Designing a small helical binder for FliJ

The target is FliJ from Caloramator, a helical protein of the machinery that exports the building blocks of the bacterial flagellum. The site of interest lies along its helices, where aromatic and aliphatic side chains sit among charged ones, many of them lysines.

The target's sequence is: MEKFKFKFQNVLNFKIEVEEKKKNEFVKMFKNYLIQEKRLNELIERKDEAQKKKGELKTGIDCINYSRYLSYLENSIDIQRQNLLKAKDSMEKAKEELLKSISDRKVLEKLKEKAKEEFNFYENKKEQSLNDDFALFSYIRNERR

The binder, a minibinder of 63 residues, starts as: MKRRRSASSSDKSKQDAAFAMFLQKLRKIMNGSDEDDEDRDDAVEKAIQNYIQMLEALIDEDE

Structure prediction before any mutation:
Amino acid sequence: MEKFKFKFQNVLNFKIEVEEKKKNEFVKMFKNYLIQEKRLNELIERKDEAQKKKGELKTGIDCINYSRYLSYLENSIDIQRQNLLKAKDSMEKAKEELLKSISDRKVLEKLKEKAKEEFNFYENKKEQSLNDDFALFSYIRNERR
Amino acid sequence: MKRRRSASSSDKSKQDAAFAMFLQKLRKIMNGSDEDDEDRDDAVEKAIQNYIQMLEALIDEDE
Repeated sequence: MEKFKFKFQNVLNFKIEVEEKKKNEFVKMFKNYLIQEKRLNELIERKDEAQKKKGELKTGIDCINYSRYLSYLENSIDIQRQNLLKAKDSMEKAKEELLKSISDRKVLEKLKEKAKEEFNFYENKKEQSLNDDFALFSYIRNERR
Repeated sequence: MKRRRSASSSDKSKQDAAFAMFLQKLRKIMNGSDEDDEDRDDAVEKAIQNYIQMLEALIDEDE
């Protein structure tokens, strides 16, 4: 009995390698997105804490320092929102590339499945021919399907 | 035939649902585990693997 050998196995192996690389890039970009989201949330938290202390301002110097700190936080939040958008865009691009690589690999896996089914069909046909007697009938013509 | 258009009708909706479940799971990981970077990294990796499995199922479902 011959073993099944897939004609495009080298291409399939390459697609598997590409898929793994795209998965690793997606993981990397997603982890970066989480970091940027956490940094943004921390800045928003600091702004909220500062605003809660507005009623504790006593001097003109306190009001000036409060105003400068709030402006710093708002500017930092704006910058961090831009960073988060960039990280999201990179993550979504890596996701799309991963989806393409999964689809490419799946196409070749389906082709391999069909080739294996054809191989098994012919192997069964050879065994059936060896078992038939010379009455020859009917190596498959009487089988309905 | 509008392959990209047609896919976006059903496949995009299912992909968006899978991504939303993935994000929801990640929010639970972030809220429940602030203690150890290694445990958080392991949980993130598992969530990503589950997300990839959902994407694979959606691709198999097409044709």

All structures and changes in binding described here are predicted by computation, and none is measured. Each trial makes a mutation in the running best, which at first is the starting design, a sequence that cannot be placed reliably on the target.

Does changing Arg40 to Asp, in the binder's second helix, hurt binding? No, predicted binding is essentially unchanged. The mutation reverses a charge, but Asp40 makes no consistent contact with the target, which may be why it matters so little. The starting design remains the running best.

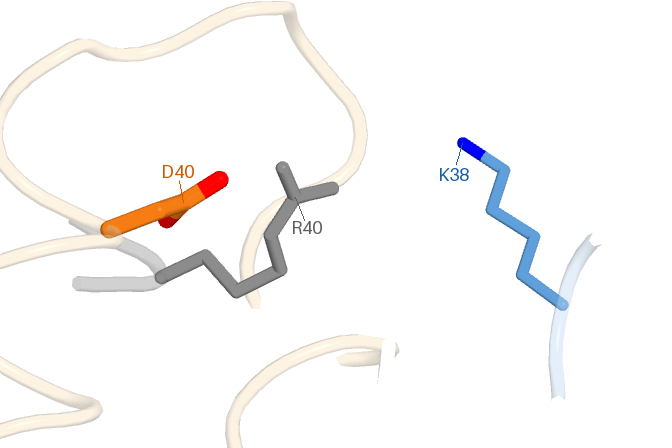
Binder Arg40 to Asp, with the old side chain in gray, the new one in orange and the target's Lys38 in blue. In every panel, a dashed line is a polar contact in that particular model; the text follows the consensus of the predictions, so the two can differ.

Is it true that Asp60 to Glu, further along that helix, makes a weaker binder? No, its computed binding hardly shifts. Glutamate keeps the negative charge and reaches one carbon further, yet it only grazes the target's Lys106. The mutation is not kept.

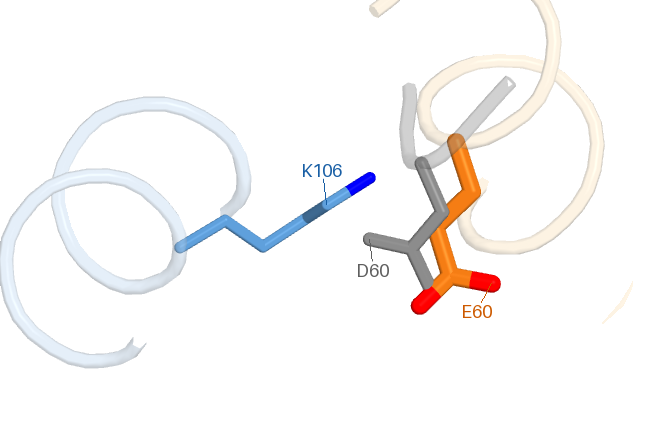
Binder Asp60 to Glu, shown with the target's Lys106.

Would Ile52 to Val, also in the second helix, give a stronger or a weaker candidate? A far stronger one, the prediction suggests. The binder now takes a defined position, with Val52 resting against the target's Ile102. Valine is branched and hydrophobic like isoleucine but one carbon smaller, so it may let the helix settle closer to the target. This variant becomes the running best.

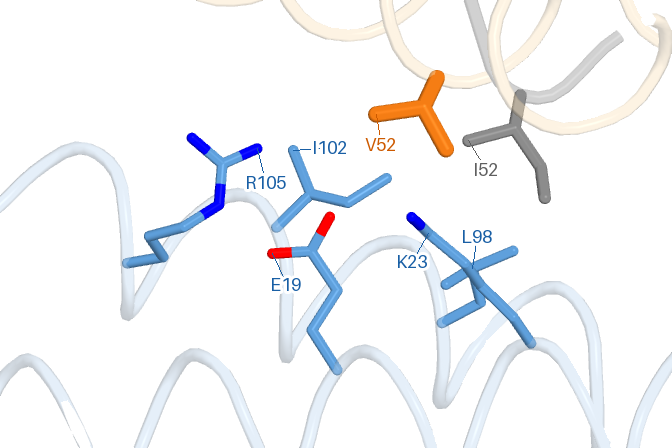
Binder Ile52 to Val, among the target's Glu19, Lys23, Leu98, Ile102 and Arg105.

What is the impact of Phe19 to Leu, in the binder's first helix, on binding strength? Predicted strength falls sharply. Phe19 lies against the target's Phe26 and Lys95, whereas the leucine variant has no reliable placement. Leucine is still hydrophobic, so the size and flat face of the ring probably matter for meeting another ring and the carbon stem of a lysine. Phe19 stays.

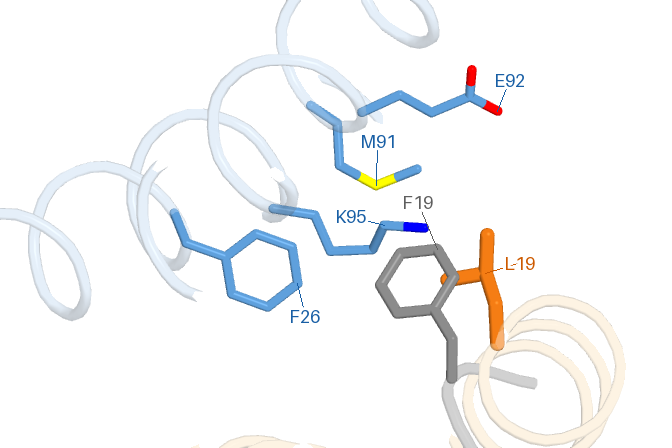
Binder Phe19 to Leu, with the target's Phe26, Met91, Glu92 and Lys95.

How is the favourability of binding affected by Tyr51 to Asp, in the second helix? It is computed to go down a long way. Tyr51 only brushes the target's Lys95 and Leu98, yet with aspartate the binder's position becomes uncertain. Such light contacts do not explain so large a loss, though a charge may be costly near hydrophobic surface, and aspartate is a poor helix former. The mutation is dropped.

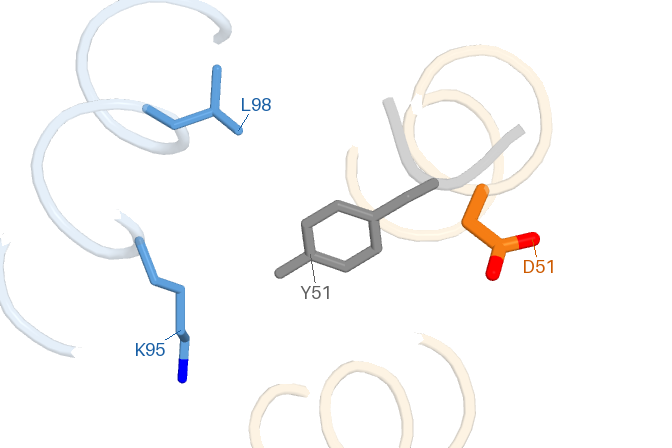
Binder Tyr51 to Asp, with the target's Lys95 and Leu98.

Does Val52 to Met hurt the binder's hold on the target? Yes, it hurts predicted binding badly. Valine's contact with the target's Ile102 gives way to a complex with no settled arrangement. Both methionine and the original isoleucine are larger than valine and fare far worse, which suggests that room here is limited. Val52 is retained.

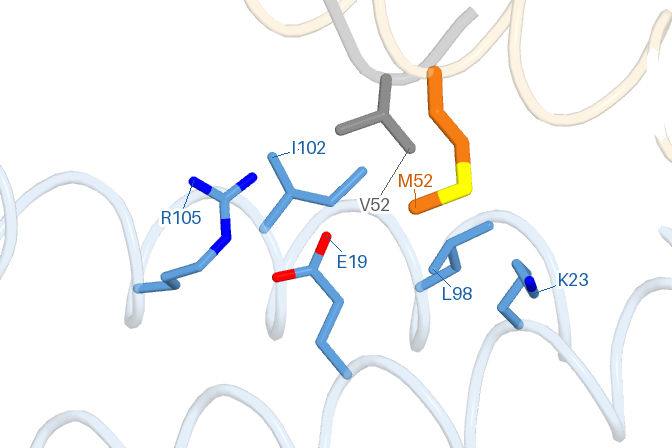
Binder Val52 to Met, among the target's Glu19, Lys23, Leu98, Ile102 and Arg105.

Is it true that Met30 to Gln, in the first helix, weakens the binder? Yes, it is predicted to become much weaker. Met30 leans on the target's Lys31 and Leu34, while the glutamine variant cannot be positioned with confidence. The side chains are similar in length, so the likely trouble is a polar amide where the target offers hydrocarbon. Met30 stays.

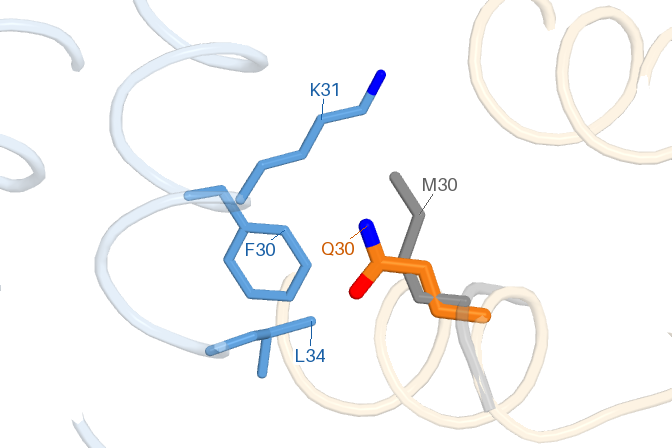
Binder Met30 to Gln, with the variant overlaid on the earlier design's pose beside the target's Phe30, Lys31 and Leu34.

Would Arg27 to Lys, a turn earlier in that helix, make a stronger or a weaker candidate? A much weaker one, by prediction. Like arginine, lysine touches the target's Leu34 and forms a salt bridge, a pairing of opposite charges, with its Glu37. Elsewhere, the binder's Met30 loses contact with the target's Lys31, but that hardly explains the size of the drop. The running best keeps Arg27.

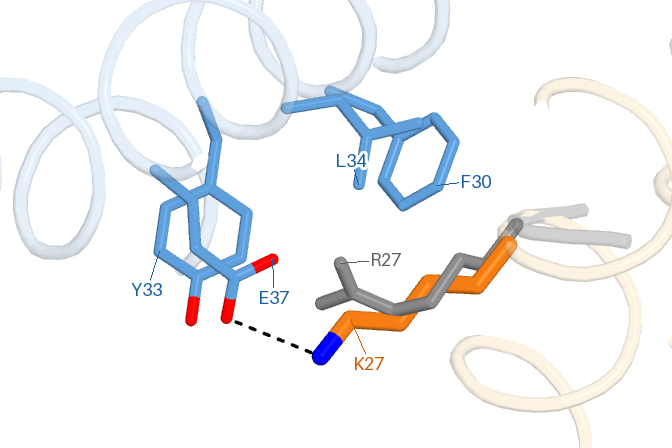
Binder Arg27 to Lys, with the target's Phe30, Tyr33, Leu34 and Glu37.

What does Arg27 to Met do to binding strength? The modelled strength decreases greatly, and the binder no longer has a dependable position. Methionine can mimic the carbon stem that arginine lays against the target's Leu34, but it cannot form a salt bridge with Glu37. Since lysine also fares badly, arginine's reach or its broad guanidinium group may matter beyond charge alone. Arg27 stays again.

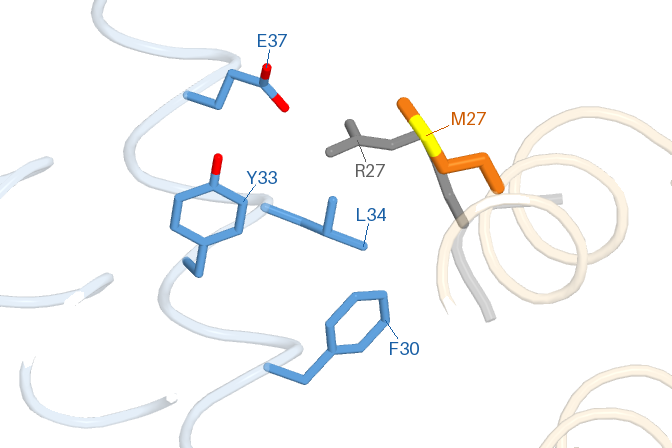
Binder Arg27 to Met, beside the target's Phe30, Tyr33, Leu34 and Glu37.

How does Glu56 to Gln, in the second helix, affect the favourability of binding? It goes down steeply in the prediction. Glu56 forms a salt bridge with the target's Arg105 and rests against Lys106, although it is also near the like charge of the target's Glu19. Glutamine has nearly the same shape without the charge, and the variant finds no clear placement. The attraction apparently outweighs the repulsion, and Glu56 is kept.

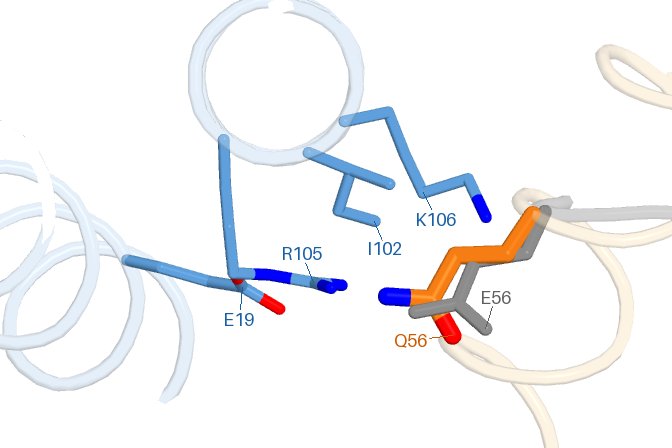
Binder Glu56 to Gln, with the variant overlaid on the earlier design's pose beside the target's Glu19, Ile102, Arg105 and Lys106.

Does Leu23 to His, in the first helix, hurt binding? No, it is predicted to help. Leucine contacts the target's Phe30 and Met91, and histidine keeps only Phe30. Around it, however, the binder's Phe19 gains contact with both of those residues and its Phe22 reaches Phe30, while its Arg27 leaves the target's Leu34. The flat histidine ring may let the neighbouring aromatic side chains fit more closely. His23 joins Val52 in the running best.

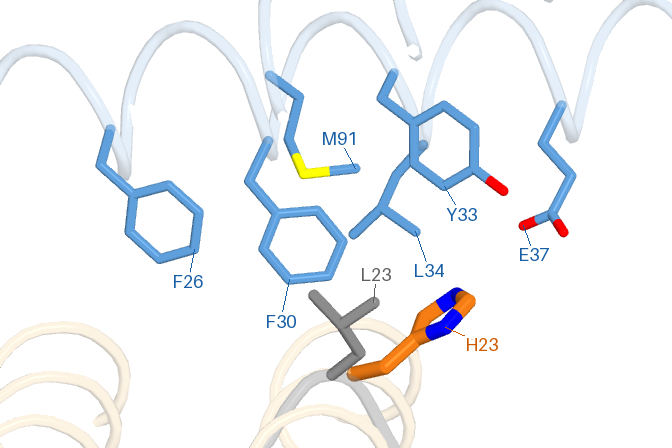
Binder Leu23 to His, with target residues including Phe26, Phe30, Leu34 and Met91.

Is it true that Glu63 to Asp, in the loop at the binder's C-terminus, weakens binding? No, the predicted binding barely moves. Either acid lies against the target's Lys110 and forms a salt bridge with it, perhaps because a chain end can adjust to a shorter side chain. The running best keeps Glu63.

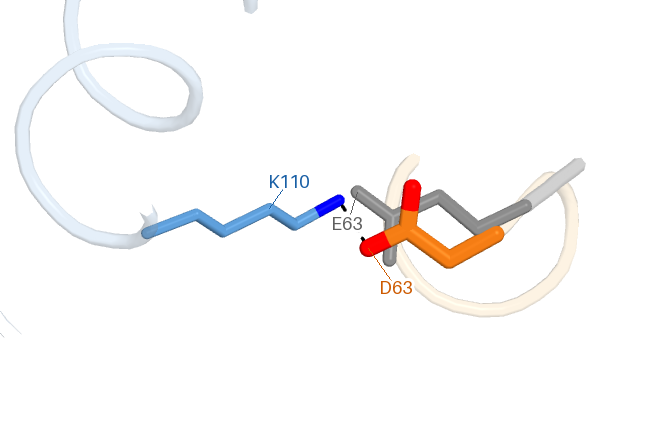
Binder Glu63 to Asp, shown with the target's Lys110.

Would the Glu56 to Lys variant be a stronger or a weaker candidate? It is expected to be far weaker. In the running best, Glu56 now pairs with both Arg105 and Lys106 of the target, with the target's acidic Glu109 nearby. Lysine brings a positive charge to that positive pair, and repulsion is a plausible reason why the binder loses its defined position. The mutation is discarded.

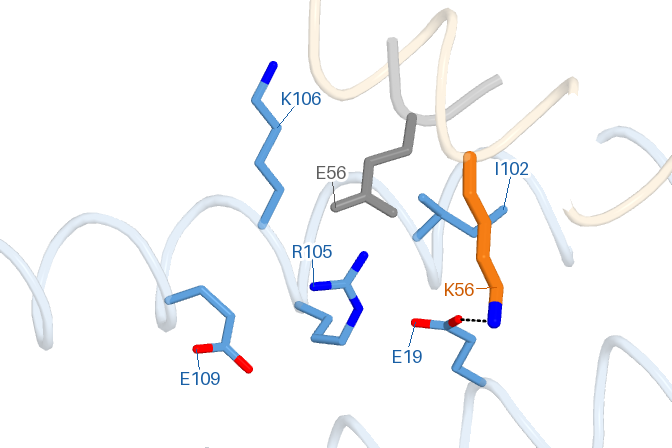
Binder Glu56 to Lys, among the target's Glu19, Ile102, Arg105, Lys106 and Glu109.

What impact does Glu56 to Tyr have on binding strength? The computed strength decreases. Tyrosine gives up the salt bridges, instead hydrogen bonding to the target's Glu19 and lying against it and Ile102. The binder shifts, so that its His23 meets the target's Tyr33 and Glu37 and its Met30 meets Lys38. Meanwhile, its Phe19 and Phe22 leave the target's Phe26, and Phe19 also leaves Lys95. The new contacts seem to repay only part of the loss, and Glu56 stays.

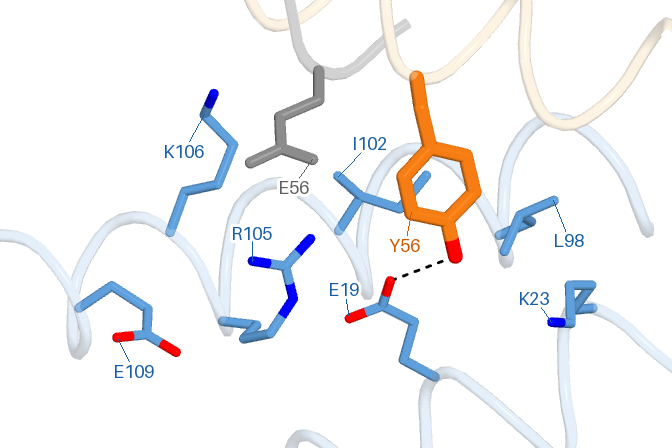
Binder Glu56 to Tyr, with target residues including Glu19, Ile102, Arg105 and Lys106.

How is the favourability of binding affected by Ile48 to Leu, in the second helix? It is essentially unaffected in the prediction. Both isomers sit against the target's Lys23, Phe26 and Val27, suggesting that hydrophobic bulk counts for more here than branching. The binder's Glu45 loses its salt bridge to Lys23 with no evident net cost. The running best keeps Ile48.

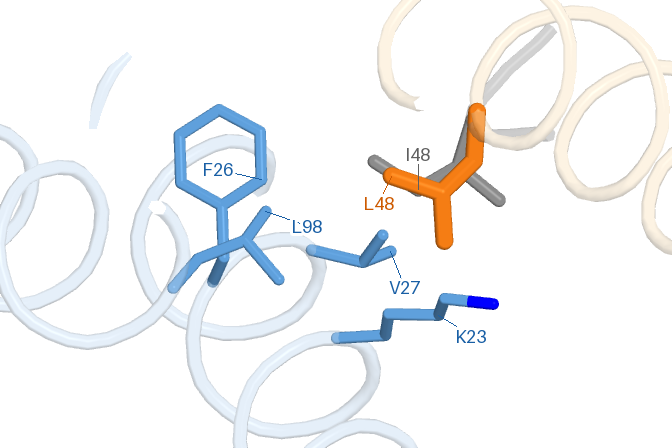
Binder Ile48 to Leu, with the target's Lys23, Phe26, Val27 and Leu98.

Does changing the binder's Leu26 to Pro, in the first helix, hurt binding? Yes, predicted binding suffers severely. Leucine presses against the target's Phe30 and Leu34, which proline only skims. The binder's Arg27 gains contact with the target's Glu37, and its Met30 with Ile35 and Lys38, but its Phe19 and Phe22 lose the target's Phe26, and Phe19 loses Lys95. Proline cannot donate a backbone hydrogen bond, so it probably distorts the helix and displaces those rings. It is not carried forward.

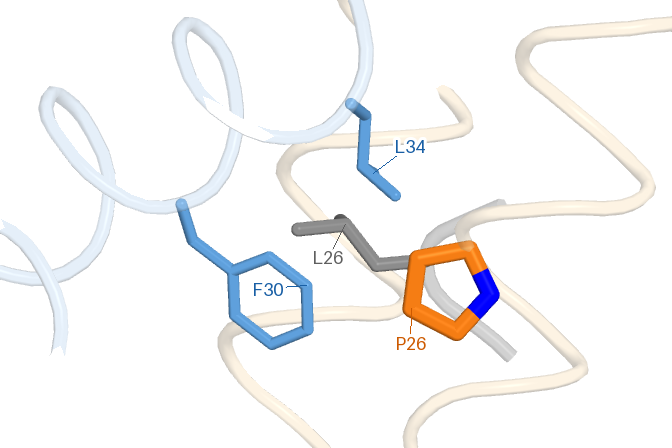
Binder Leu26 to Pro, with the target's Phe30 and Leu34.

Is it true that Leu26 to Met makes a weaker binder? No, it is predicted to make a stronger one. Methionine keeps the contact with the target's Phe30 and trades Leu34 for Lys31. Its longer, unbranched side chain may follow the ring and the lysine's stem more closely while still suiting a helix. Met26 is carried forward with His23 and Val52.

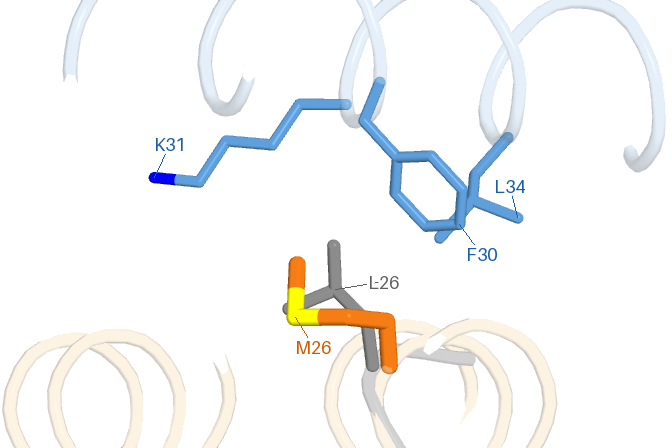
Binder Leu26 to Met, with the target's Phe30, Lys31 and Leu34.

Would Phe22 to Trp, in the first helix, give a stronger or a weaker candidate? A far weaker one, as modelled. Both side chains contact the target's Phe26 and Phe30, so the contacts do not account for the result. The larger indole ring may simply fit less well among the surrounding aromatic groups. Phe22 stays.

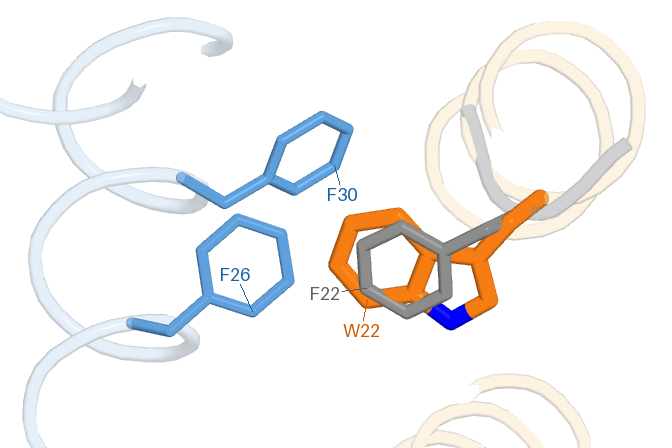
Binder Phe22 to Trp, with the target's Phe26 and Phe30.

What is the effect of Asp60 to Ser, in the second helix, on binding strength? Predicted strength is about the same. In the running best, Asp60 forms a salt bridge with the target's Lys106, which serine scarcely reaches. That bridge may be dispensable because the binder's Glu56 pairs with the same lysine. The running best keeps Asp60.

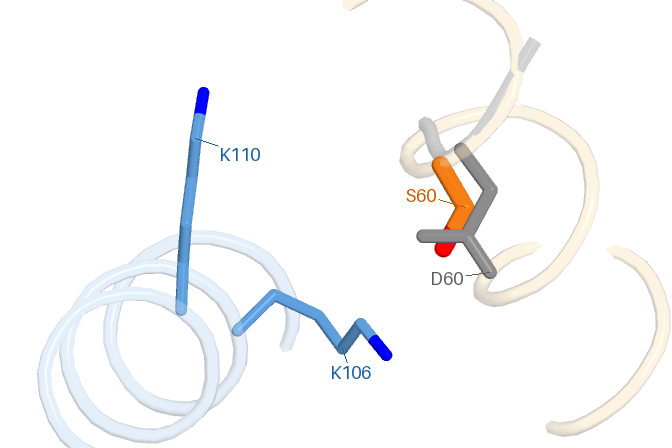
Binder Asp60 to Ser, with the target's Lys106 and Lys110.

The best design overall combines Ile52 to Val, Leu23 to His and Leu26 to Met. It is predicted to bind far better than the starting design, with a confidently modelled interface.

Its sequence is: MKRRRSASSSDKSKQDAAFAMFHQKMRKIMNGSDEDDEDRDDAVEKAIQNYVQMLEALIDEDE

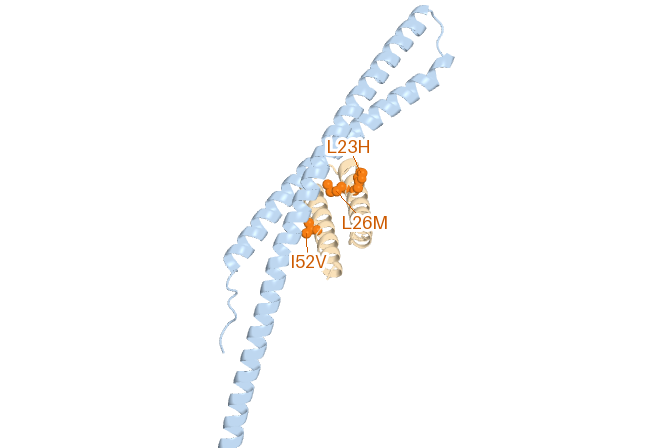
The whole final complex, with the target in pale blue, the binder in pale orange and the mutated side chains His23, Met26 and Val52 as orange spheres.

What, then, does this target want from a binder? The predictions favour two helices that cover its hydrophobic surface and meet the charges around it. On the first helix, they favour phenylalanine at binder positions 19 and 22 against the target's Phe26 and Phe30, with histidine at 23 alongside. Flexible, nonpolar methionines at 26 and 30 together cover the target's Phe30, Lys31 and Leu34, and arginine at 27 pairs with its Glu37.

On the second helix, they favour isoleucine or leucine at 48, tyrosine at 51 by the target's Phe26, and a compact valine at 52 against its Lys23 and Ile102. Position 56 does best with glutamate, facing the target's Arg105 and Lys106. The binder's Leu55 and Ile59 extend the hydrophobic contact around the target's Ile102, though no trial tests them. Toward the chain end there is more freedom, with serine tolerated at 60 and either acid at 63.

The predictions argue against extra bulk at binder positions 22 and 52, losing the ring at 19, a polar amide at 30, aspartate at 51, proline at 26 and removing the negative charge at 56. They also advise care with mutations that look conservative, since arginine to lysine at 27, or a single carbon at 52, changes the expected binding greatly.